# Interface changes in an antibody Fv designed against bacterial D-aminoacyl-tRNA deacylase

Target sequence: MIALIQRAAGARVEVAGRVVGEIAQGLLVLVCAEPADTPAQAAKLVDKLLKLRIFSDEAGRMNRSVQDVGGGLLIVSQFTLAADTASGNRPSFTGAAPAELGRALYEELLRLARERHPVVAAGEFGAHMQVHLVNDGPVTIPMRVA

Starting Fv: VH: QVQLKESGPGLVAPSQSLSITCTVSGFSLTDYIVNWVRQPPGKGLEWLGMIRQRGGTSYNSALKSRLSISKDNSKSQVFLKMNSLHTDDTARYYCARTRFMAMDYWGQGTTLTVSS VL: DIQMTQSPASLSASVGETVTITCRASGNILKNLAWYQQKQGKSPQLLVYYANYLADGVPSRFSGSGSGTQYSLKINSLQPEDFGSYYCQHSSFSSSTFGGGTKLEIK

In silico complex, binder last:
Amino acid sequence: MIALIQRAAGARVEVAGRVVGEIAQGLLVLVCAEPADTPAQAAKLVDKLLKLRIFSDEAGRMNRSVQDVGGGLLIVSQFTLAADTASGNRPSFTGAAPAELGRALYEELLRLARERHPVVAAGEFGAHMQVHLVNDGPVTIPMRVA
Amino acid sequence: QVQLKESGPGLVAPSQSLSITCTVSGFSLTDYIVNWVRQPPGKGLEWLGMIRQRGGTSYNSALKSRLSISKDNSKSQVFLKMNSLHTDDTARYYCARTRFMAMDYWGQGTTLTVSS
Amino acid sequence: DIQMTQSPASLSASVGETVTITCRASGNILKNLAWYQQKQGKSPQLLVYYANYLADGVPSRFSGSGSGTQYSLKINSLQPEDFGSYYCQHSSFSSSTFGGGTKLEIK
Repeated sequence: MIALIQRAAGARVEVAGRVVGEIAQGLLVLVCAEPADTPAQAAKLVDKLLKLRIFSDEAGRMNRSVQDVGGGLLIVSQFTLAADTASGNRPSFTGAAPAELGRALYEELLRLARERHPVVAAGEFGAHMQVHLVNDGPVTIPMRVA
Repeated sequence: QVQLKESGPGLVAPSQSLSITCTVSGFSLTDYIVNWVRQPPGKGLEWLGMIRQRGGTSYNSALKSRLSISKDNSKSQVFLKMNSLHTDDTARYYCARTRFMAMDYWGQGTTLTVSS
Repeated sequence: DIQMTQSPASLSASVGETVTITCRASGNILKNLAWYQQKQGKSPQLLVYYANYLADGVPSRFSGSGSGTQYSLKINSLQPEDFGSYYCQHSSFSSSTFGGGTKLEIK
């Protein structure tokens, strides 16, 4: 499962002019399921997201998690994270799970996150989304769990 | 132990300016949003504005032209300034910390009376 | 831009009764709603955040619910310490709005 995590001062997702998910401080999490993924990868990703220490402490060091600062998670499906750009100028996306598996694991990821964290917002799987973000830093962390 | 404490002038004349200080302890202003909220006597709560971790601000649109919020992270202090006071600005003024998009800790409040 | 309509404005009840206070938003607030208790002469205290999560130390007789535009606070088996004022609150990245409040008085 591939993720791109961005530290947010605020983020929201709009679909056809409607806000479908919004957070203030927290993490924008772009995510893509891979073909071999199971719910175990979703559970591992949730644990890593909640423990990731990328918020500043009083000394300015990244020693605080999203749980420590009481931030939100905005989790957005993004199959293009599986882009293969190693050859040619047109990316390949064959590393992404098929849409049915991708949707099932995305929904499972949301369910698992909501069991452990109160503020969990979502995009809309498969929709054309406008993602609004204030990246605070910037801080952007690629992550993959297998 | 998270604490917030407001201090202000108590009594101010109309058309003058208000300055209130919120002193915080038990957390860093670089980690949390701090809000200002007021409550006129016998009335409800009214949000005034907030200052975010990096110093960005947002204000109640009805009061925006008269409000300024700033902070000094090294002194653990947040400042509210309000210009052109009216008697309707008589209220108890609170500062409050945001966690999970809610105000989890509040100061005790300080009363402002605007009177001639 | 979101407006919050809280009802009722006042409520009388006896110890041991169950009461419900409601909050209606002018648009979908996606569960970004909190509930506060304020006793006379005291600061507000957080009861519920993100529609249905109890703040630390809040008794389980309090519960929050709702989605979209309509939200409720339920207090089961009222205790003497539960009488006071209650406020809902919506927050976004750039704004916050309180409901008008509900005074809960002993009958």

The site on the deacylase combined strands, loops and a short helical stretch. The heavy chain met target Q25, E58, R64 and D136, the helical residues Q67–V69 and the adjoining G70. The light chain lay against strand residues A9–G10 and V19–G21, and both chains reached target P118 and V119.

All structures and outcomes here came from computation, and none was measured in an assay. Residues are numbered sequentially along each chain, not by an antibody scheme. Each mutant was made from the best design so far and compared with it, and changes were carried forward only where stated.

## Heavy-chain R54K and light-chain Y50M

Heavy-chain R54K with light-chain Y50M was predicted to destabilize the complex severely. R54 had formed a salt bridge with target D136, close to the like charge of target R7, while the Y50 ring had rested on target P118 and V119. The mutant could not be placed reliably. A flexible methionine may replace a flat ring poorly against proline, but the two changes were not separated.

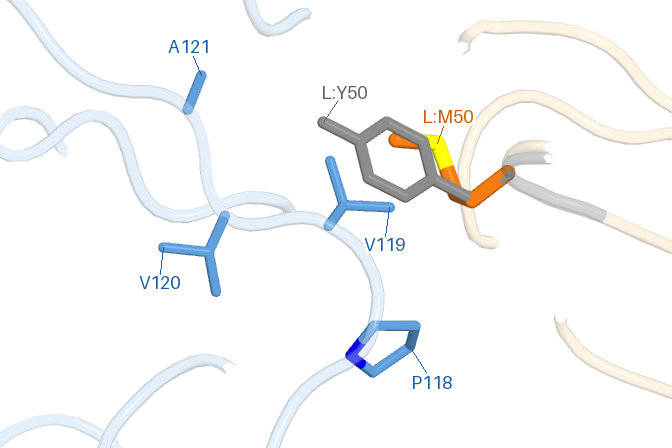
Light-chain Y50M laid onto the earlier pose, with the old side chain gray, the new one orange and target P118–A121 blue. Throughout, dashed lines are the polar contacts of just the one model drawn; the text follows the consensus of the predictions, so the two can differ.

## Heavy-chain Y32F/R99E

The calculation strongly disfavored heavy-chain Y32F/R99E. Y32 and R99 had hydrogen-bonded to the backbone of target D68 and Q67, respectively. Phenylalanine and glutamate side chains cannot donate such bonds to carbonyl oxygens, which may explain why no dependable pose emerged.

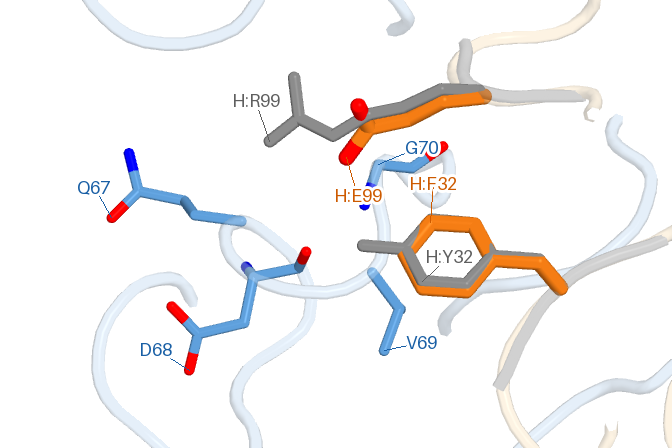
Heavy-chain Y32F/R99E laid onto the earlier pose beside target Q67–G70.

## Heavy-chain D31Y/R54K

Heavy-chain D31Y/R54K was predicted to be highly damaging. D31 had made a backbone hydrogen bond to target Q25 and a salt bridge with target R64, and R54 had paired with target D136. Tyrosine may have been too bulky at position 31, although the uncertain pose and the accompanying lysine left the cause open.

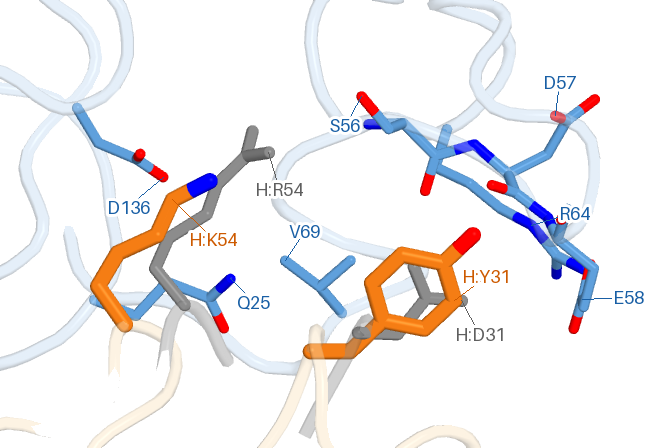
Heavy-chain D31Y/R54K near target Q25, R64, V69 and D136.

## Heavy-chain R99Y and light-chain Y50L

With heavy-chain R99Y and light-chain Y50L, the modelled interface deteriorated sharply. The changes removed both the arginine that bonded to the backbone of target Q67 and the ring that covered target P118 and V119. Either loss could have mattered, and the new contacts could not be established.

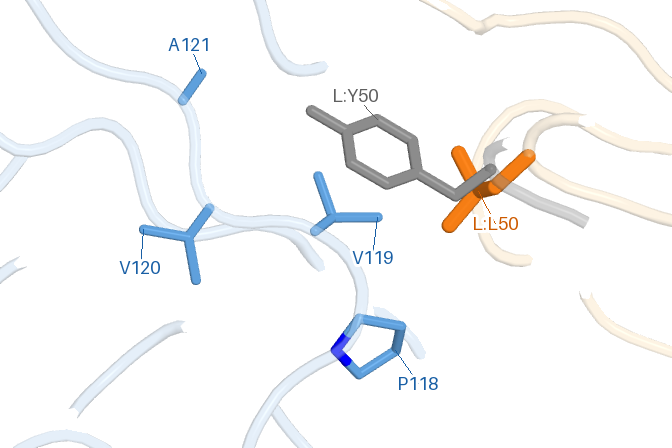
Light-chain Y50L beside target P118–A121.

## Heavy-chain Y32H/Q53T

Heavy-chain Y32H/Q53T was predicted to stabilize the complex, and this mutant became the best design so far. Y32 had hydrogen-bonded to the backbone of target D68, and Q53 to target Q25. Their smaller replacements made only glancing contact, H32 with target D68 and V69, and T53 with target Q25 and D136. Since bonds were lost, the contacts did not explain the gain.

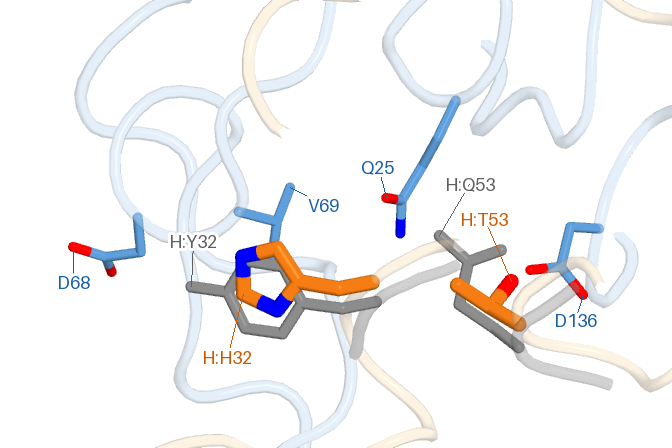
Heavy-chain Y32H/Q53T with target Q25, D68, V69 and D136.

## Heavy-chain S28H and light-chain S92F

The combination of heavy-chain S28H and light-chain S92F was disfavored by the calculation. H28 added a hydrogen bond to target E58, and F92 packed against target E22, which serine had only grazed. However, heavy-chain D31 lost its backbone hydrogen bond to target Q25. The larger side chains may have made their contacts at the cost of shifting the first heavy-chain loop.

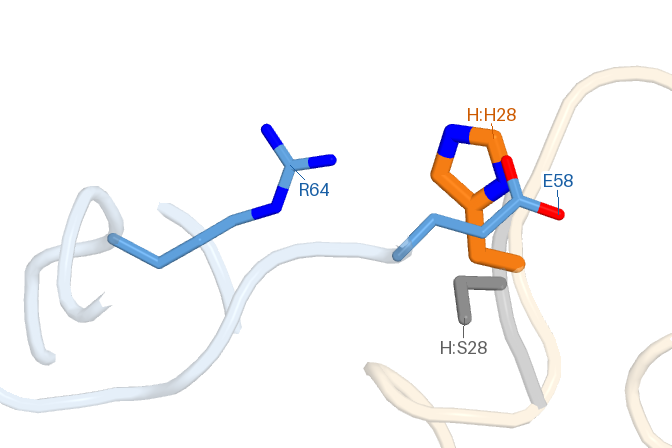
Heavy-chain S28H with target E58 and R64.

## Heavy-chain R99Y and light-chain Y53T

A large destabilization was predicted for heavy-chain R99Y with light-chain Y53T. Y99 still lay against target G70 but lacked the arginine's bond to the backbone of target Q67. The short T53 scarcely reached target P118, where tyrosine had packed. Both losses plausibly contributed, and a new contact between heavy-chain F100 and target G71 did not compensate.

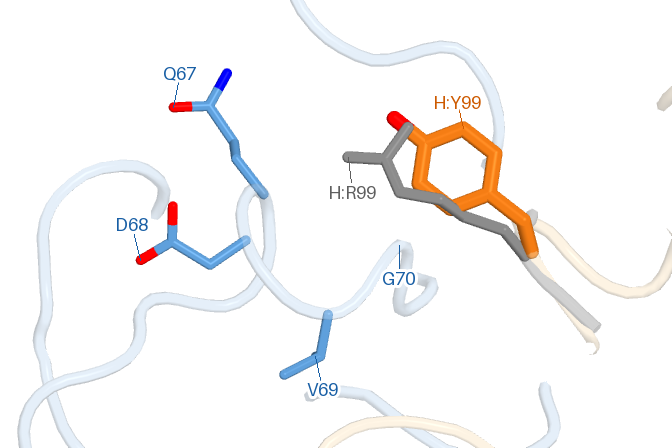
Heavy-chain R99Y beside target Q67–G70.

## Heavy-chain R54N and light-chain Y53H

The modelled interface improved with heavy-chain R54N and light-chain Y53H, and both changes were kept. N54 gave up the salt bridge to target D136 and settled against target A9, while heavy-chain T53 gained a hydrogen bond to that aspartate. Light-chain H53 kept a ring on target P118. A neutral residue at position 54 may have relieved repulsion from target R7 and made room for the threonine, though neither change was tested alone.

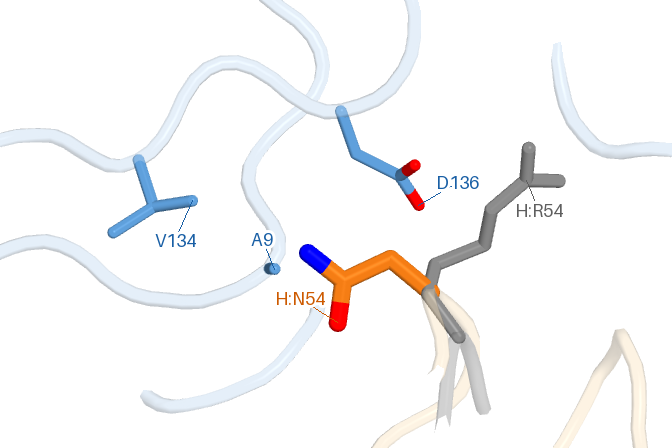
Heavy-chain R54N with target A9, V134 and D136.

## Light-chain I29L/N52S/S96V

Light-chain I29L/N52S/S96V was predicted to be tolerated, with essentially no change, and was not kept. None of these positions touched the target consistently before or after substitution, in keeping with the neutral result.

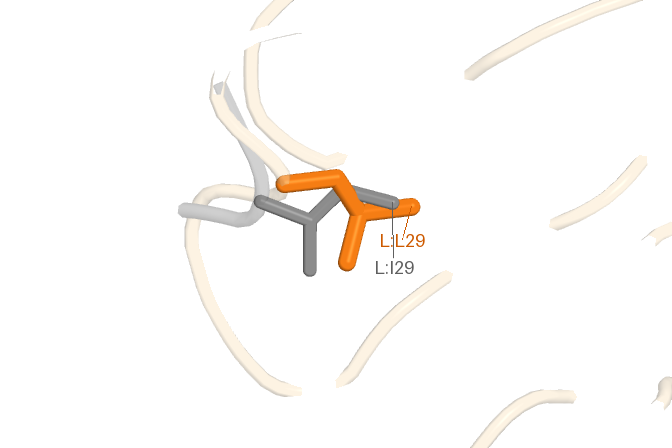
Light-chain I29L, with no target residue near enough to draw.

## Heavy-chain D31G and light-chain L30I/Y50L

Heavy-chain D31G with light-chain L30I/Y50L was heavily disfavored by the calculation. D31 had contacted target Q25 and V69, L30 had covered target V19 and V20, and Y50 had lain on target P118 and V119. No trustworthy pose remained. Glycine's flexibility, isoleucine's different branching and the missing ring were all possible causes.

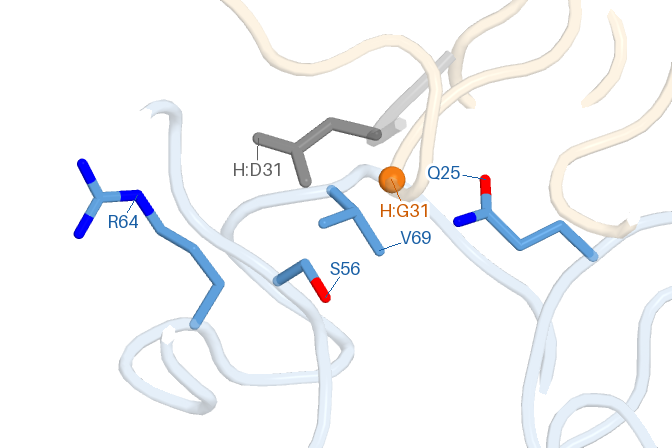
Heavy-chain D31G with target Q25, S56, R64 and V69.

## Heavy-chain D31S and light-chain I29L/N52S

Heavy-chain D31S with light-chain I29L/N52S was predicted to be advantageous, and all three changes were carried forward. S31 retained the backbone hydrogen bond to target Q25 and added a bond to the backbone of target S56. Heavy-chain H32 now bonded to the backbone of target V69, and light-chain F93 reached target A11.

The two light-chain positions made no lasting target contact, and the same changes had appeared in a neutral mutant. D31S was therefore the likeliest source of the gain, perhaps because a small hydroxyl side chain suits exposed backbone better than a carboxylate does.

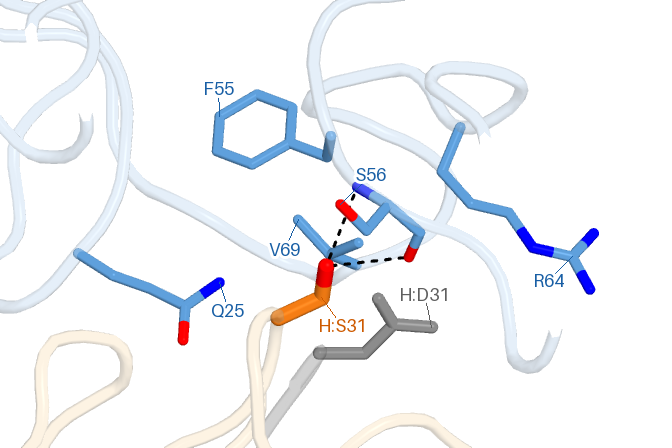
Heavy-chain D31S among target Q25, F55, S56, R64 and V69.

## Heavy-chain S28Y and light-chain F93Y

Heavy-chain S28Y with light-chain F93Y was predicted to destabilize the complex. Y28 packed against target E58, but heavy-chain G26 and F27 lost their backbone hydrogen bonds to that residue. Y93 contacted target A9 and G10, giving up target A11 and E22, including a backbone bond to the latter. As with S28H, bulk at position 28 may have disturbed the loop, although the added hydroxyl at position 93 could also have been responsible.

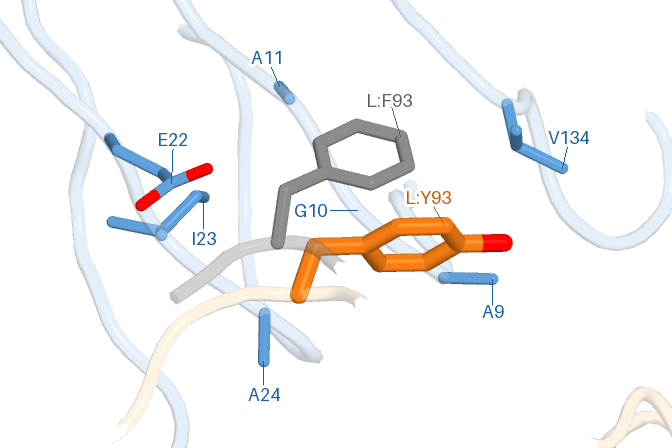
Light-chain F93Y near target A9–A11 and E22–A24.

## Light-chain N32R/Y49I

Light-chain N32R/Y49I was neither favored nor disfavored by the calculation and was set aside. R32 formed a salt bridge with target E22, which asparagine had only brushed, and I49 preserved the contact with target P118. Light-chain F93 meanwhile lost its packing against target A11 and E22, possibly offsetting the new charge pair.

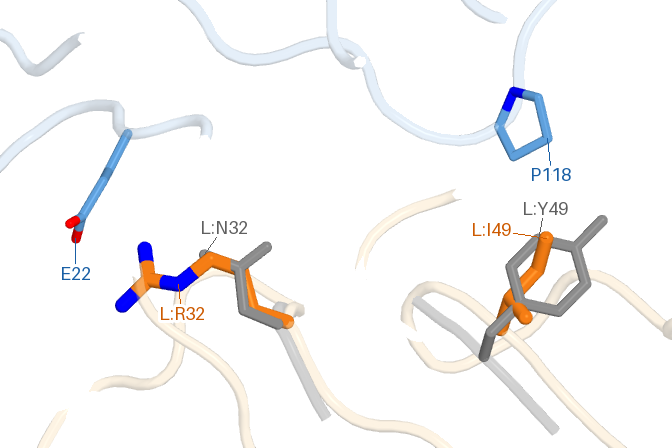
Light-chain N32R/Y49I with target E22 and P118.

## Heavy-chain S31N/R99Y and light-chain Y50D

Severe damage was predicted from heavy-chain S31N/R99Y with light-chain Y50D. S31 had bonded to target Q25 and S56, R99 had bonded to target Q67, and Y50 had covered target P118 and V119. A carboxylate would be expected to suit that nonpolar patch poorly, but with three changes and an unresolved pose, no single cause could be assigned.

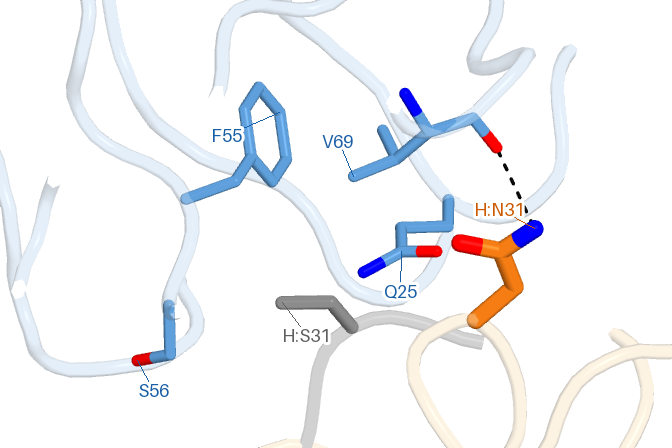
Heavy-chain S31N with target Q25, F55, S56 and V69.

## Heavy-chain F100L and light-chain Y50F

Heavy-chain F100L with light-chain Y50F made the modelled interface deteriorate greatly. F100 had shared a backbone hydrogen bond with target G70 and packed between that residue and target H117–V119, with Y50 on the same patch. The mutant had no well-defined placement. Leucine may have filled this space poorly, or the tyrosine hydroxyl may have mattered.

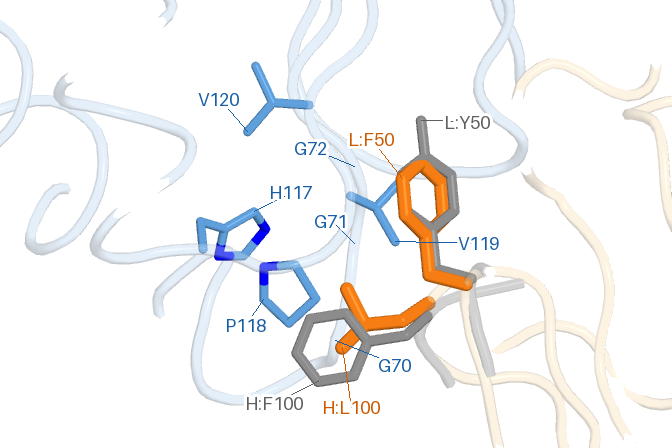
Heavy-chain F100L and light-chain Y50F laid onto the earlier pose near target G70–G72 and H117–V120.

## Heavy-chain F27L and light-chain S91R

Heavy-chain F27L with light-chain S91R was predicted to be tolerated without benefit and was not retained. Position 27 lost its backbone bond to target E58, and R91 only skimmed target A24. Heavy-chain H32 lost its bond to the backbone of target V69 as heavy-chain R99 gained one to that of target D68, suggesting that losses and gains roughly balanced.

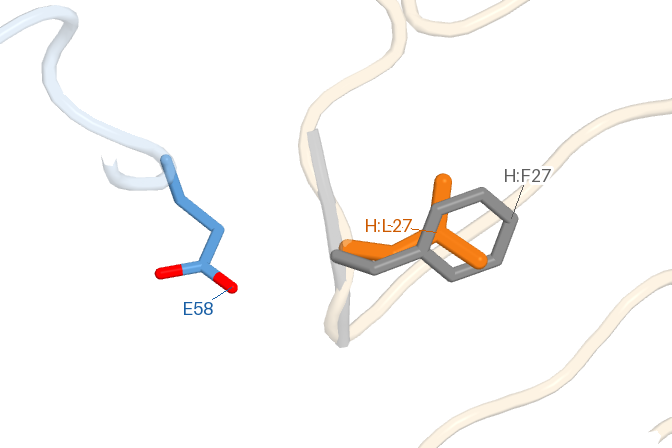
Heavy-chain F27L beside target E58.

## Heavy-chain T53V and light-chain L30F/S91V

The calculation disfavored heavy-chain T53V with light-chain L30F/S91V. Lacking threonine's hydroxyl, V53 lost the hydrogen bond to target D136 and rested on target A9. F30 covered target V19 and V20 but no longer G21, and position 91 still made no consistent contact. Heavy-chain S31 also lost its bond to target S56. The missing polar contacts offered a plausible explanation, though T53V was not isolated.

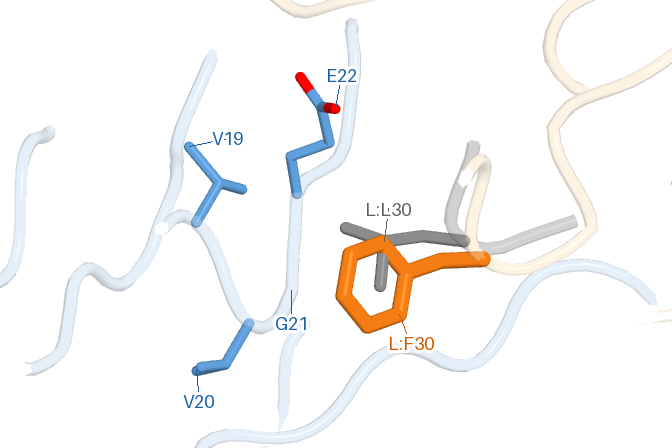
Light-chain L30F against target V19–E22.

## Heavy-chain D31S/Y32H/Q53T/R54N and light-chain I29L/N52S/Y53H

The best design overall carried these seven changes and was strongly favored over the starting Fv by the calculation, with a confidently predicted interface.

Final Fv: VH: QVQLKESGPGLVAPSQSLSITCTVSGFSLTSHIVNWVRQPPGKGLEWLGMIRTNGGTSYNSALKSRLSISKDNSKSQVFLKMNSLHTDDTARYYCARTRFMAMDYWGQGTTLTVSS VL: DIQMTQSPASLSASVGETVTITCRASGNLLKNLAWYQQKQGKSPQLLVYYASHLADGVPSRFSGSGSGTQYSLKINSLQPEDFGSYYCQHSSFSSSTFGGGTKLEIK

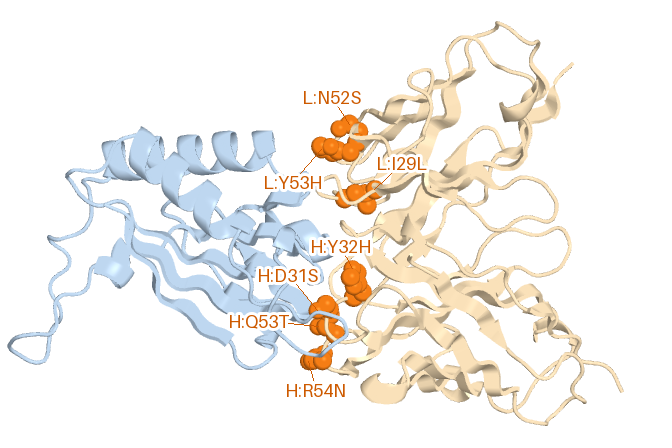
The whole final complex, with the target pale blue, the binder pale orange and side chains that differ from the start as orange spheres.

## What the predictions favor at this site

The predictions favored rings around target P118 and V119, supplied by heavy-chain F100 and light-chain Y50 and H53, alongside heavy-chain R99 as a long hydrogen-bond donor to the backbone of target Q67. Every mutant that altered R99, F100 or Y50 was strongly disfavored, although each carried other changes. Nonpolar light-chain L30 and F93 covered the target strands, and heavy-chain M101 lay on target I23, A24 and V119.

Near target Q25, S56, V69 and D136, the calculation preferred compact polar side chains: heavy-chain S31, H32, T53 and N54. The results argued against bulky residues at heavy-chain 28 and 31 and against removing the hydroxyl at heavy-chain 53, again on the evidence of combined changes. An added salt bridge or aromatic contact at the edge of the site brought no predicted benefit in mutants that also lost existing backbone bonds or packing.